# An antibody Fv against a Catellatospora PIN domain

The binder covered a helical face of a PIN domain-containing protein from Catellatospora, where hydrophobic side chains lay among glutamates, and reached across to the target's C-terminal strand and tail.

Target: MNIHVVLDSSALAAYARLDSLAVGELITVVAENGGTVGVPAPVFADTYRVVDGDERKRLTRLLTDDLYTLILPMLADDLLDVAELSLRLPLPLAHAVTQTRRHGASLATFEPGTVRADLDDYDVLSLN

Starting Fv: VH: EVQLVESGGGLVQPGRSLRLSCAASGFTFRKYVIHWARQVPGKGLEWVSGIMWDGSLTEYADSVKGRFAMSRDNAKNSLYLEMNSLRTEDTALYYCAKRVPLDGRRLVLVFDVWGQGTTVTVSS VL: DIQMTQSPSSLSASVGDRVTITCRASQSISKGLSWYQQKPGKAPKLLINSANKLQSGVPPWFSGSGSGTDFTLTISSLQPEDFATYYCQQNYNVPGTFGQGTKVEIK

Numbering is sequential along each chain, not by an antibody scheme; binder residues are marked heavy or light. The heavy chain covered the target from Leu18 to Asn33, with heavy Arg99 and Lys98 forming salt bridges to target Glu25 and Glu32, while light CDR3 met the tail. Every structure and outcome here came from computational prediction, not from an assay.

## Heavy Ser56Arg

Heavy Ser56, in CDR2, rested against target Leu18. Replacing it with arginine was predicted to weaken binding. The new side chain lay near target Arg58 and Arg61, so charge repulsion was a likely cause, and the starting design was kept.

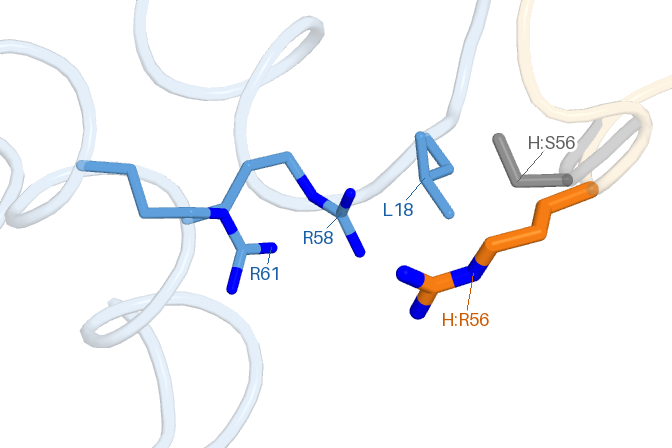
Heavy Ser56Arg with target Leu18, Arg58 and Arg61; in the close-ups, old side chains are gray, new ones orange and target residues blue. Each close-up shows one of several predicted models, with close polar atoms joined by dashes; the text goes by what most predictions agree on, which may be fewer bonds.

## Heavy Lys31Arg, Val33Tyr and Arg106Tyr

Heavy Lys31 hydrogen-bonded to target Thr28 and Tyr68, heavy Val33 touched target Leu21 and Glu25, and heavy Arg106 lay against target Tyr122 and bonded to its backbone. The mutant underperformed in silico. Heavy Tyr33 added contact with target Gly24, but both other replacements lost their hydrogen bonds, which may have outweighed that gain.

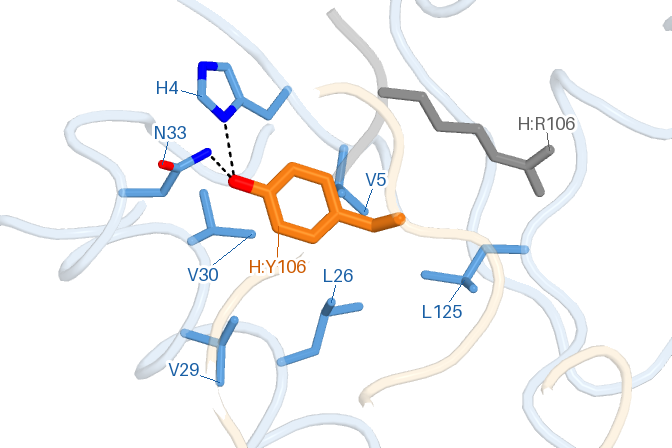
Heavy Arg106Tyr near target Val5, Leu26, Val30 and Leu125, with the old binder overlaid on the new pose.

## Heavy Ile51Phe and Ser56Thr, light Tyr92Phe

Heavy Ile51 grazed target Leu21, heavy Ser56 met target Leu18, and light Tyr92 leaned on target Ser126. Together, the replacements were predicted to weaken binding greatly. The complex could not be modelled reliably, leaving no contacts to show which was responsible.

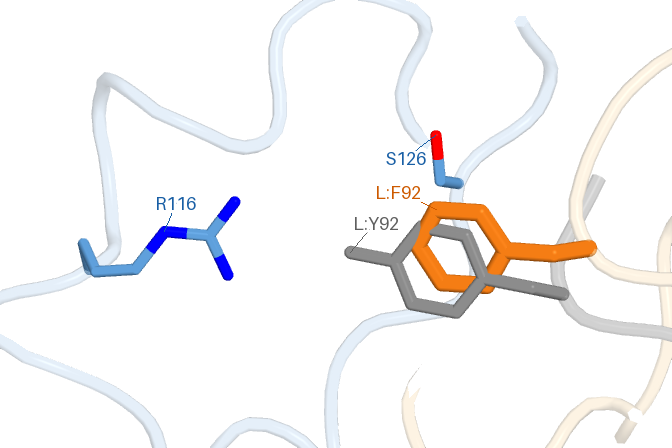
Light Tyr92Phe with target Arg116 and Ser126, the mutant overlaid on the earlier pose.

## Heavy Arg105Gly

Heavy Arg105, in CDR3, only brushed target Gly104. With glycine there, predicted binding was essentially unchanged. Glycine made no lasting contact, suggesting that the arginine had contributed little.

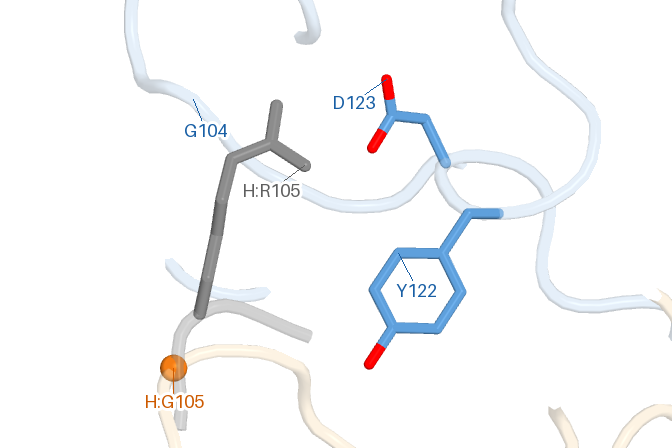
Heavy Arg105Gly with target Gly104, Tyr122 and Asp123.

## Heavy Arg105Asn

The same arginine, loosely touching target Gly104, became asparagine. This mutant also performed about as well as the start in silico. The asparagine skimmed target His4 and Gly104 to Ser106, and light Tyr92 gained a hydrogen bond to target Arg116. The position seemed tolerant, and neither replacement was kept.

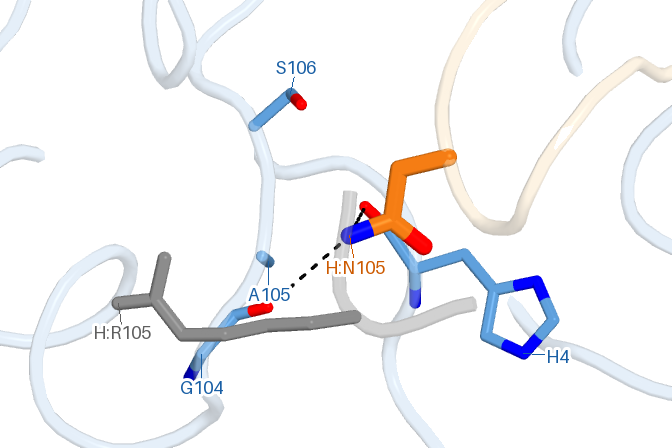
Heavy Arg105Asn with target His4, Gly104, Ala105 and Ser106, the old binder overlaid on the new pose.

## Heavy Tyr32Lys, Val33Gly and Leu57Asn

Heavy Tyr32 lay against target Thr28 and Glu32, heavy Val33 against target Leu21 and Glu25, and heavy Leu57 across target Leu18, Ser20 and Leu21. The mutant underperformed badly in silico. No trustworthy pose emerged; removing so much aromatic and hydrophobic surface at once plausibly undermined the fit.

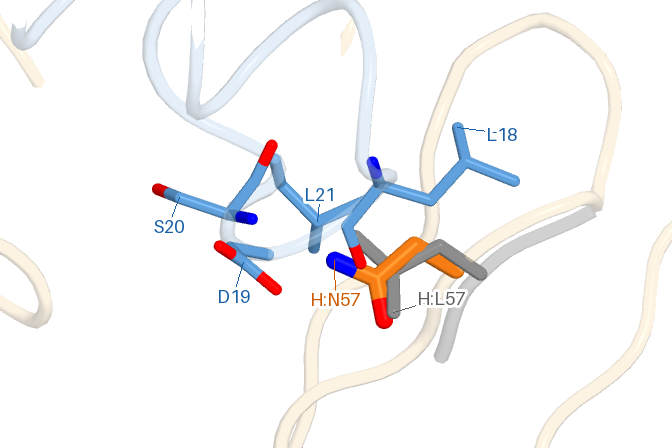
Heavy Leu57Asn with target Leu18 to Leu21, the mutant overlaid on the earlier pose.

## Light Pro95Gln

Light Pro95, in CDR3, had no consistent contact with the target. Glutamine was predicted to strengthen binding, and this mutant became the working design. It only grazed target Asn128, while heavy Glu59 lost its bond to the target Leu21 backbone, so the contacts did not explain the gain. Removing proline may have freed the loop's backbone to meet the tail.

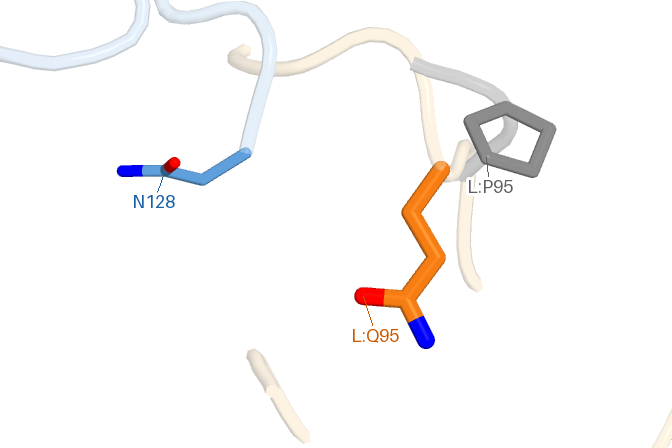
Light Pro95Gln with target Asn128.

## Light Ser30Tyr

Light Ser30, in CDR1, lightly touched target Asp121. Tyrosine left predicted binding about level with the working design and was not adopted. It settled against target Asp121 and Arg116, hydrogen-bonding to the latter, but these additions at the rim apparently counted for little.

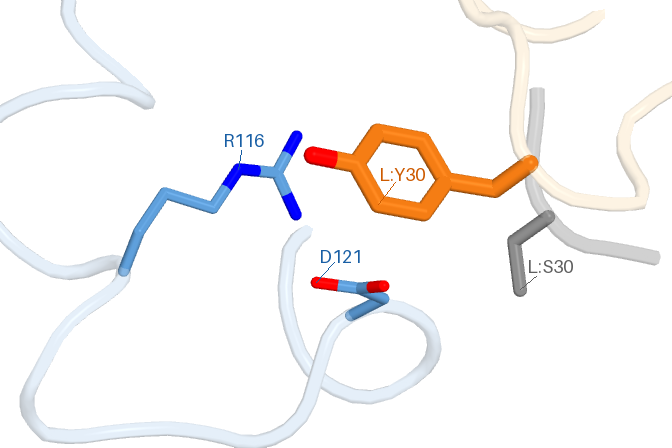
Light Ser30Tyr with target Arg116 and Asp121.

## Heavy Arg106Leu

Heavy Arg106 lay along target Tyr122 and hydrogen-bonded to its backbone. A large loss of binding was predicted for leucine. It sat against target Val30 and Asn33 instead, and light Val94 lost contact with target Leu127. As with the earlier tyrosine here, leaving target Tyr122 probably carried a cost.

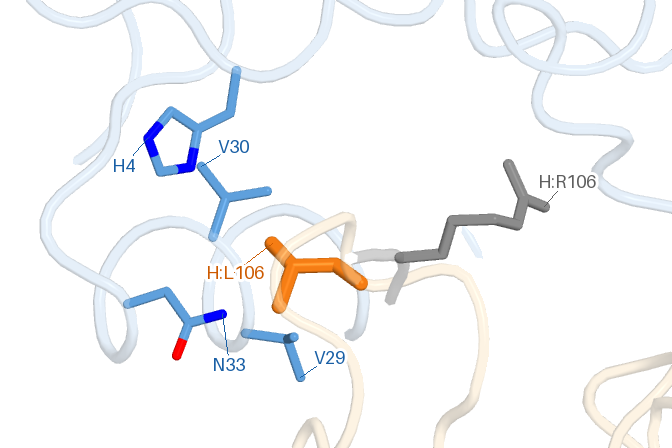
Heavy Arg106Leu with target His4, Val29, Val30 and Asn33, the old binder overlaid on the new pose.

## Light Lys31Asp

Light Lys31 made no steady contact with the target. The aspartate mutant outperformed the working design in silico and took its place. Light Asp31 touched target Tyr122 and hydrogen-bonded to it. A short carboxylate is a good acceptor for a tyrosine hydroxyl, which probably explained its advantage over the flexible lysine.

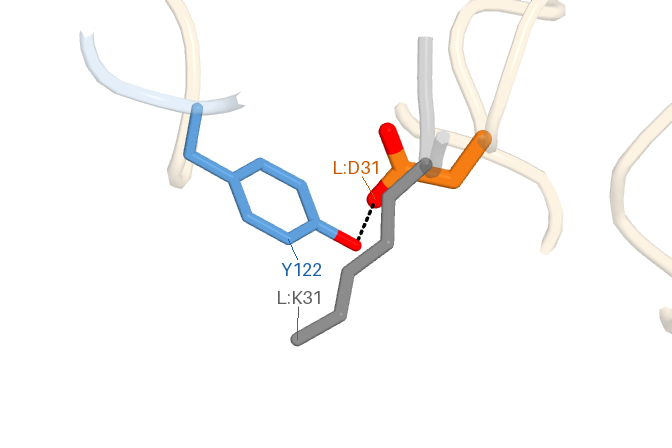
Light Lys31Asp with target Tyr122.

## Heavy Met52Leu and Pro101Leu, light Asn93Glu

Heavy Met52 touched target Leu21 and Gly24, and heavy Pro101 sat on target Val29, Glu32 and Asn33. Light Asn93 met target Ser126 and Asn128, bonding to the latter's backbone. The combination was predicted to strengthen binding greatly and became the working design.

Heavy Leu101 covered target Val29 and Val30 and made a backbone hydrogen bond to target Asn33. Heavy Leu52 stayed on target Leu21, and light Glu93 stayed on the tail without the old bond. Heavy Tyr32 gained a bond to target Glu32, and heavy Glu59 recovered its bond to target Leu21. Leucine plausibly suited the valine patch, and it has the backbone NH that proline lacks, but no mutant isolated its contribution.

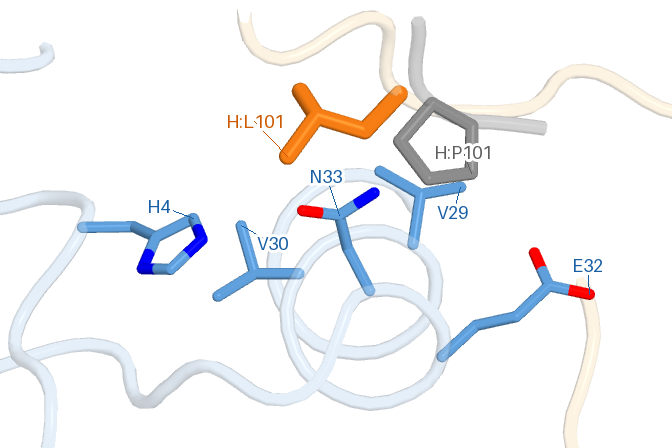
Heavy Pro101Leu with target His4, Val29, Val30, Glu32 and Asn33.

## Heavy Leu57Ile, light Glu93Asn and Gln95Pro

Heavy Leu57 spanned target Leu18, Ser20 and Leu21, and light Glu93 touched target Ser126 and Asn128. Light Gln95 by now shared a backbone hydrogen bond with target Asn128. This mutant, restoring two original light residues, underperformed in silico.

Isoleucine kept the leucine's contacts and light Asn93 bonded to target Ser126. Proline, however, lost the backbone bond, and light Val94 came away from target Ala22 and Leu125. A looser hold on the tail was the likely cost, consistent with the earlier result for light Pro95Gln.

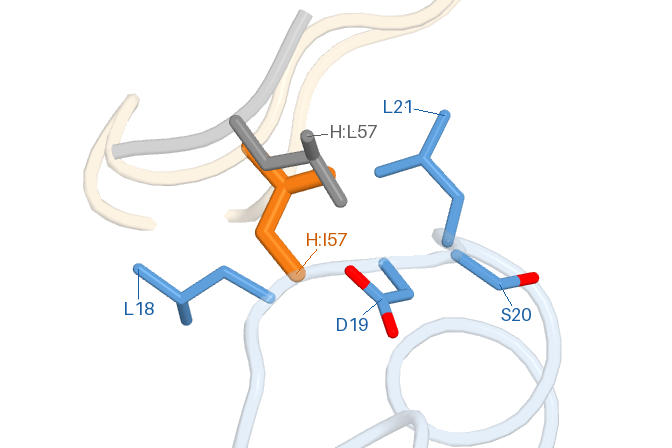
Heavy Leu57Ile with target Leu18 to Leu21.

## Heavy Leu57Val and Leu107Pro, light Tyr92Pro

Heavy Leu57 covered target Leu18, Ser20 and Leu21, heavy Leu107 now touched target His4 and Ser106, and light Tyr92 hydrogen-bonded to target Asp121. Predicted binding weakened sharply. The valine no longer reached target Ser20, both prolines met target Leu125, and neither light Pro92 nor heavy Arg106 kept the hydrogen bonds to target Asp121 and its backbone, respectively. The prolines may have distorted both CDR3 loops, though the three effects could not be separated.

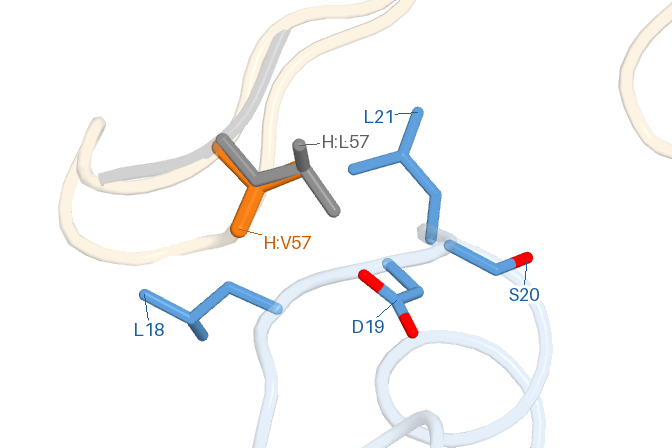
Heavy Leu57Val with target Leu18 to Leu21.

## Heavy Trp53Gly, Asp103Ile and Arg106Pro

Heavy Trp53 lay on target Tyr15, Gly24 and Thr28, and heavy Asp103 hydrogen-bonded to target His4. Heavy Arg106 touched target Tyr122 and held target Asp121 through a salt bridge and a backbone bond. The mutant roughly matched the working design in silico and was not kept.

Glycine lost the tryptophan's contacts, while isoleucine rested on target His4 and Asn33, perhaps compensating. Proline, unlike tyrosine or leucine at this position, stayed on target Tyr122, so that contact may have mattered more than the arginine's charge.

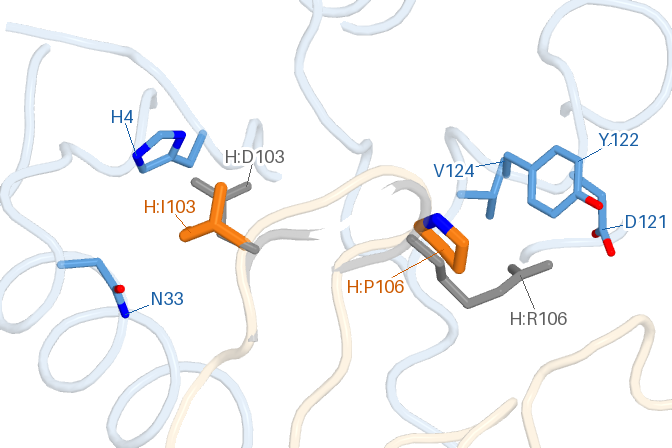
Heavy Arg106Pro and Asp103Ile with target His4, Asn33, Asp121, Tyr122 and Val124.

## Heavy Lys31Asn

Heavy Lys31 hydrogen-bonded to target Tyr68. Asparagine made no appreciable difference to predicted binding, and the lysine stayed. The shorter side chain only brushed target Thr28 and Tyr68, suggesting that the bond had been dispensable.

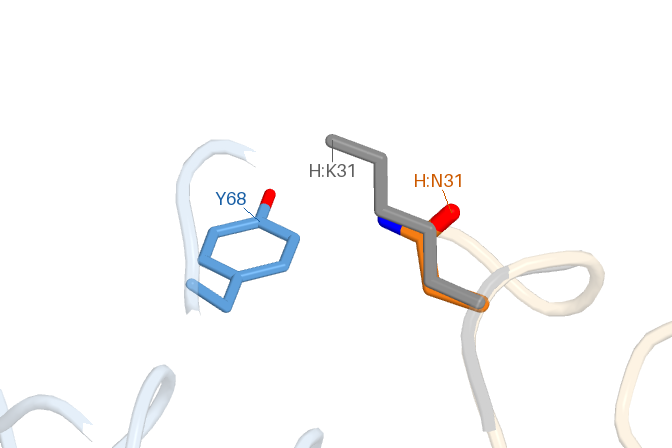
Heavy Lys31Asn with target Tyr68.

## The resulting design

The best design carried heavy Met52Leu and Pro101Leu with light Lys31Asp, Asn93Glu and Pro95Gln. It far outperformed the start in silico, with a confidently modelled interface.

Final Fv: VH: EVQLVESGGGLVQPGRSLRLSCAASGFTFRKYVIHWARQVPGKGLEWVSGILWDGSLTEYADSVKGRFAMSRDNAKNSLYLEMNSLRTEDTALYYCAKRVLLDGRRLVLVFDVWGQGTTVTVSS VL: DIQMTQSPSSLSASVGDRVTITCRASQSISDGLSWYQQKPGKAPKLLINSANKLQSGVPPWFSGSGSGTDFTLTISSLQPEDFATYYCQQNYEVQGTFGQGTKVEIK

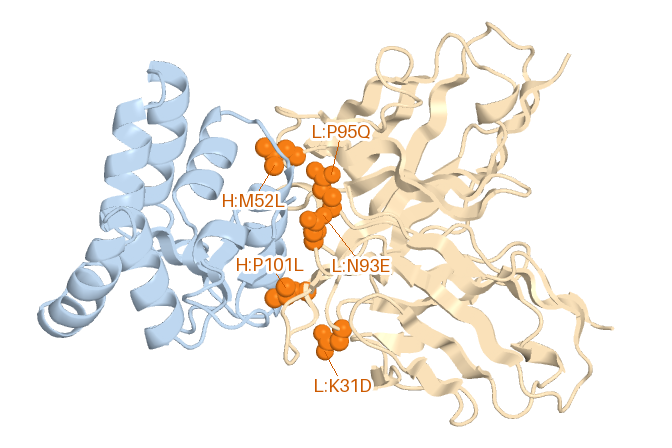
The final complex, target pale blue and binder pale orange, with side chains that differ from the start as orange spheres.

## What this target wants from a binder

On the helical face, the predictions favored hydrophobic cover: leucines at heavy 52 and 57 over target Leu21, and at heavy 101 over target Val29 and Val30, although none was tested alone. Heavy His35 and Arg99 paired with target Glu25, and heavy Tyr32 and Lys98 with target Glu32; of these, only the tyrosine was ever varied.

Toward the C-terminus, they favored an acceptor such as aspartate at light 31 and a residue at heavy 106 that stayed against target Tyr122. They also favored glutamine over proline at light 95, where it and light Val94 ultimately made backbone bonds to the tail.

The predictions argued against arginine at heavy 56, near the target's own arginines, and against leucine at heavy 106. Less certainly, they disfavored prolines at heavy 107 and light 92 together, and stripping the packing from heavy 32, 33 and 57. The replacements tried singly at heavy 31, heavy 105 and light 30 offered no predicted gain.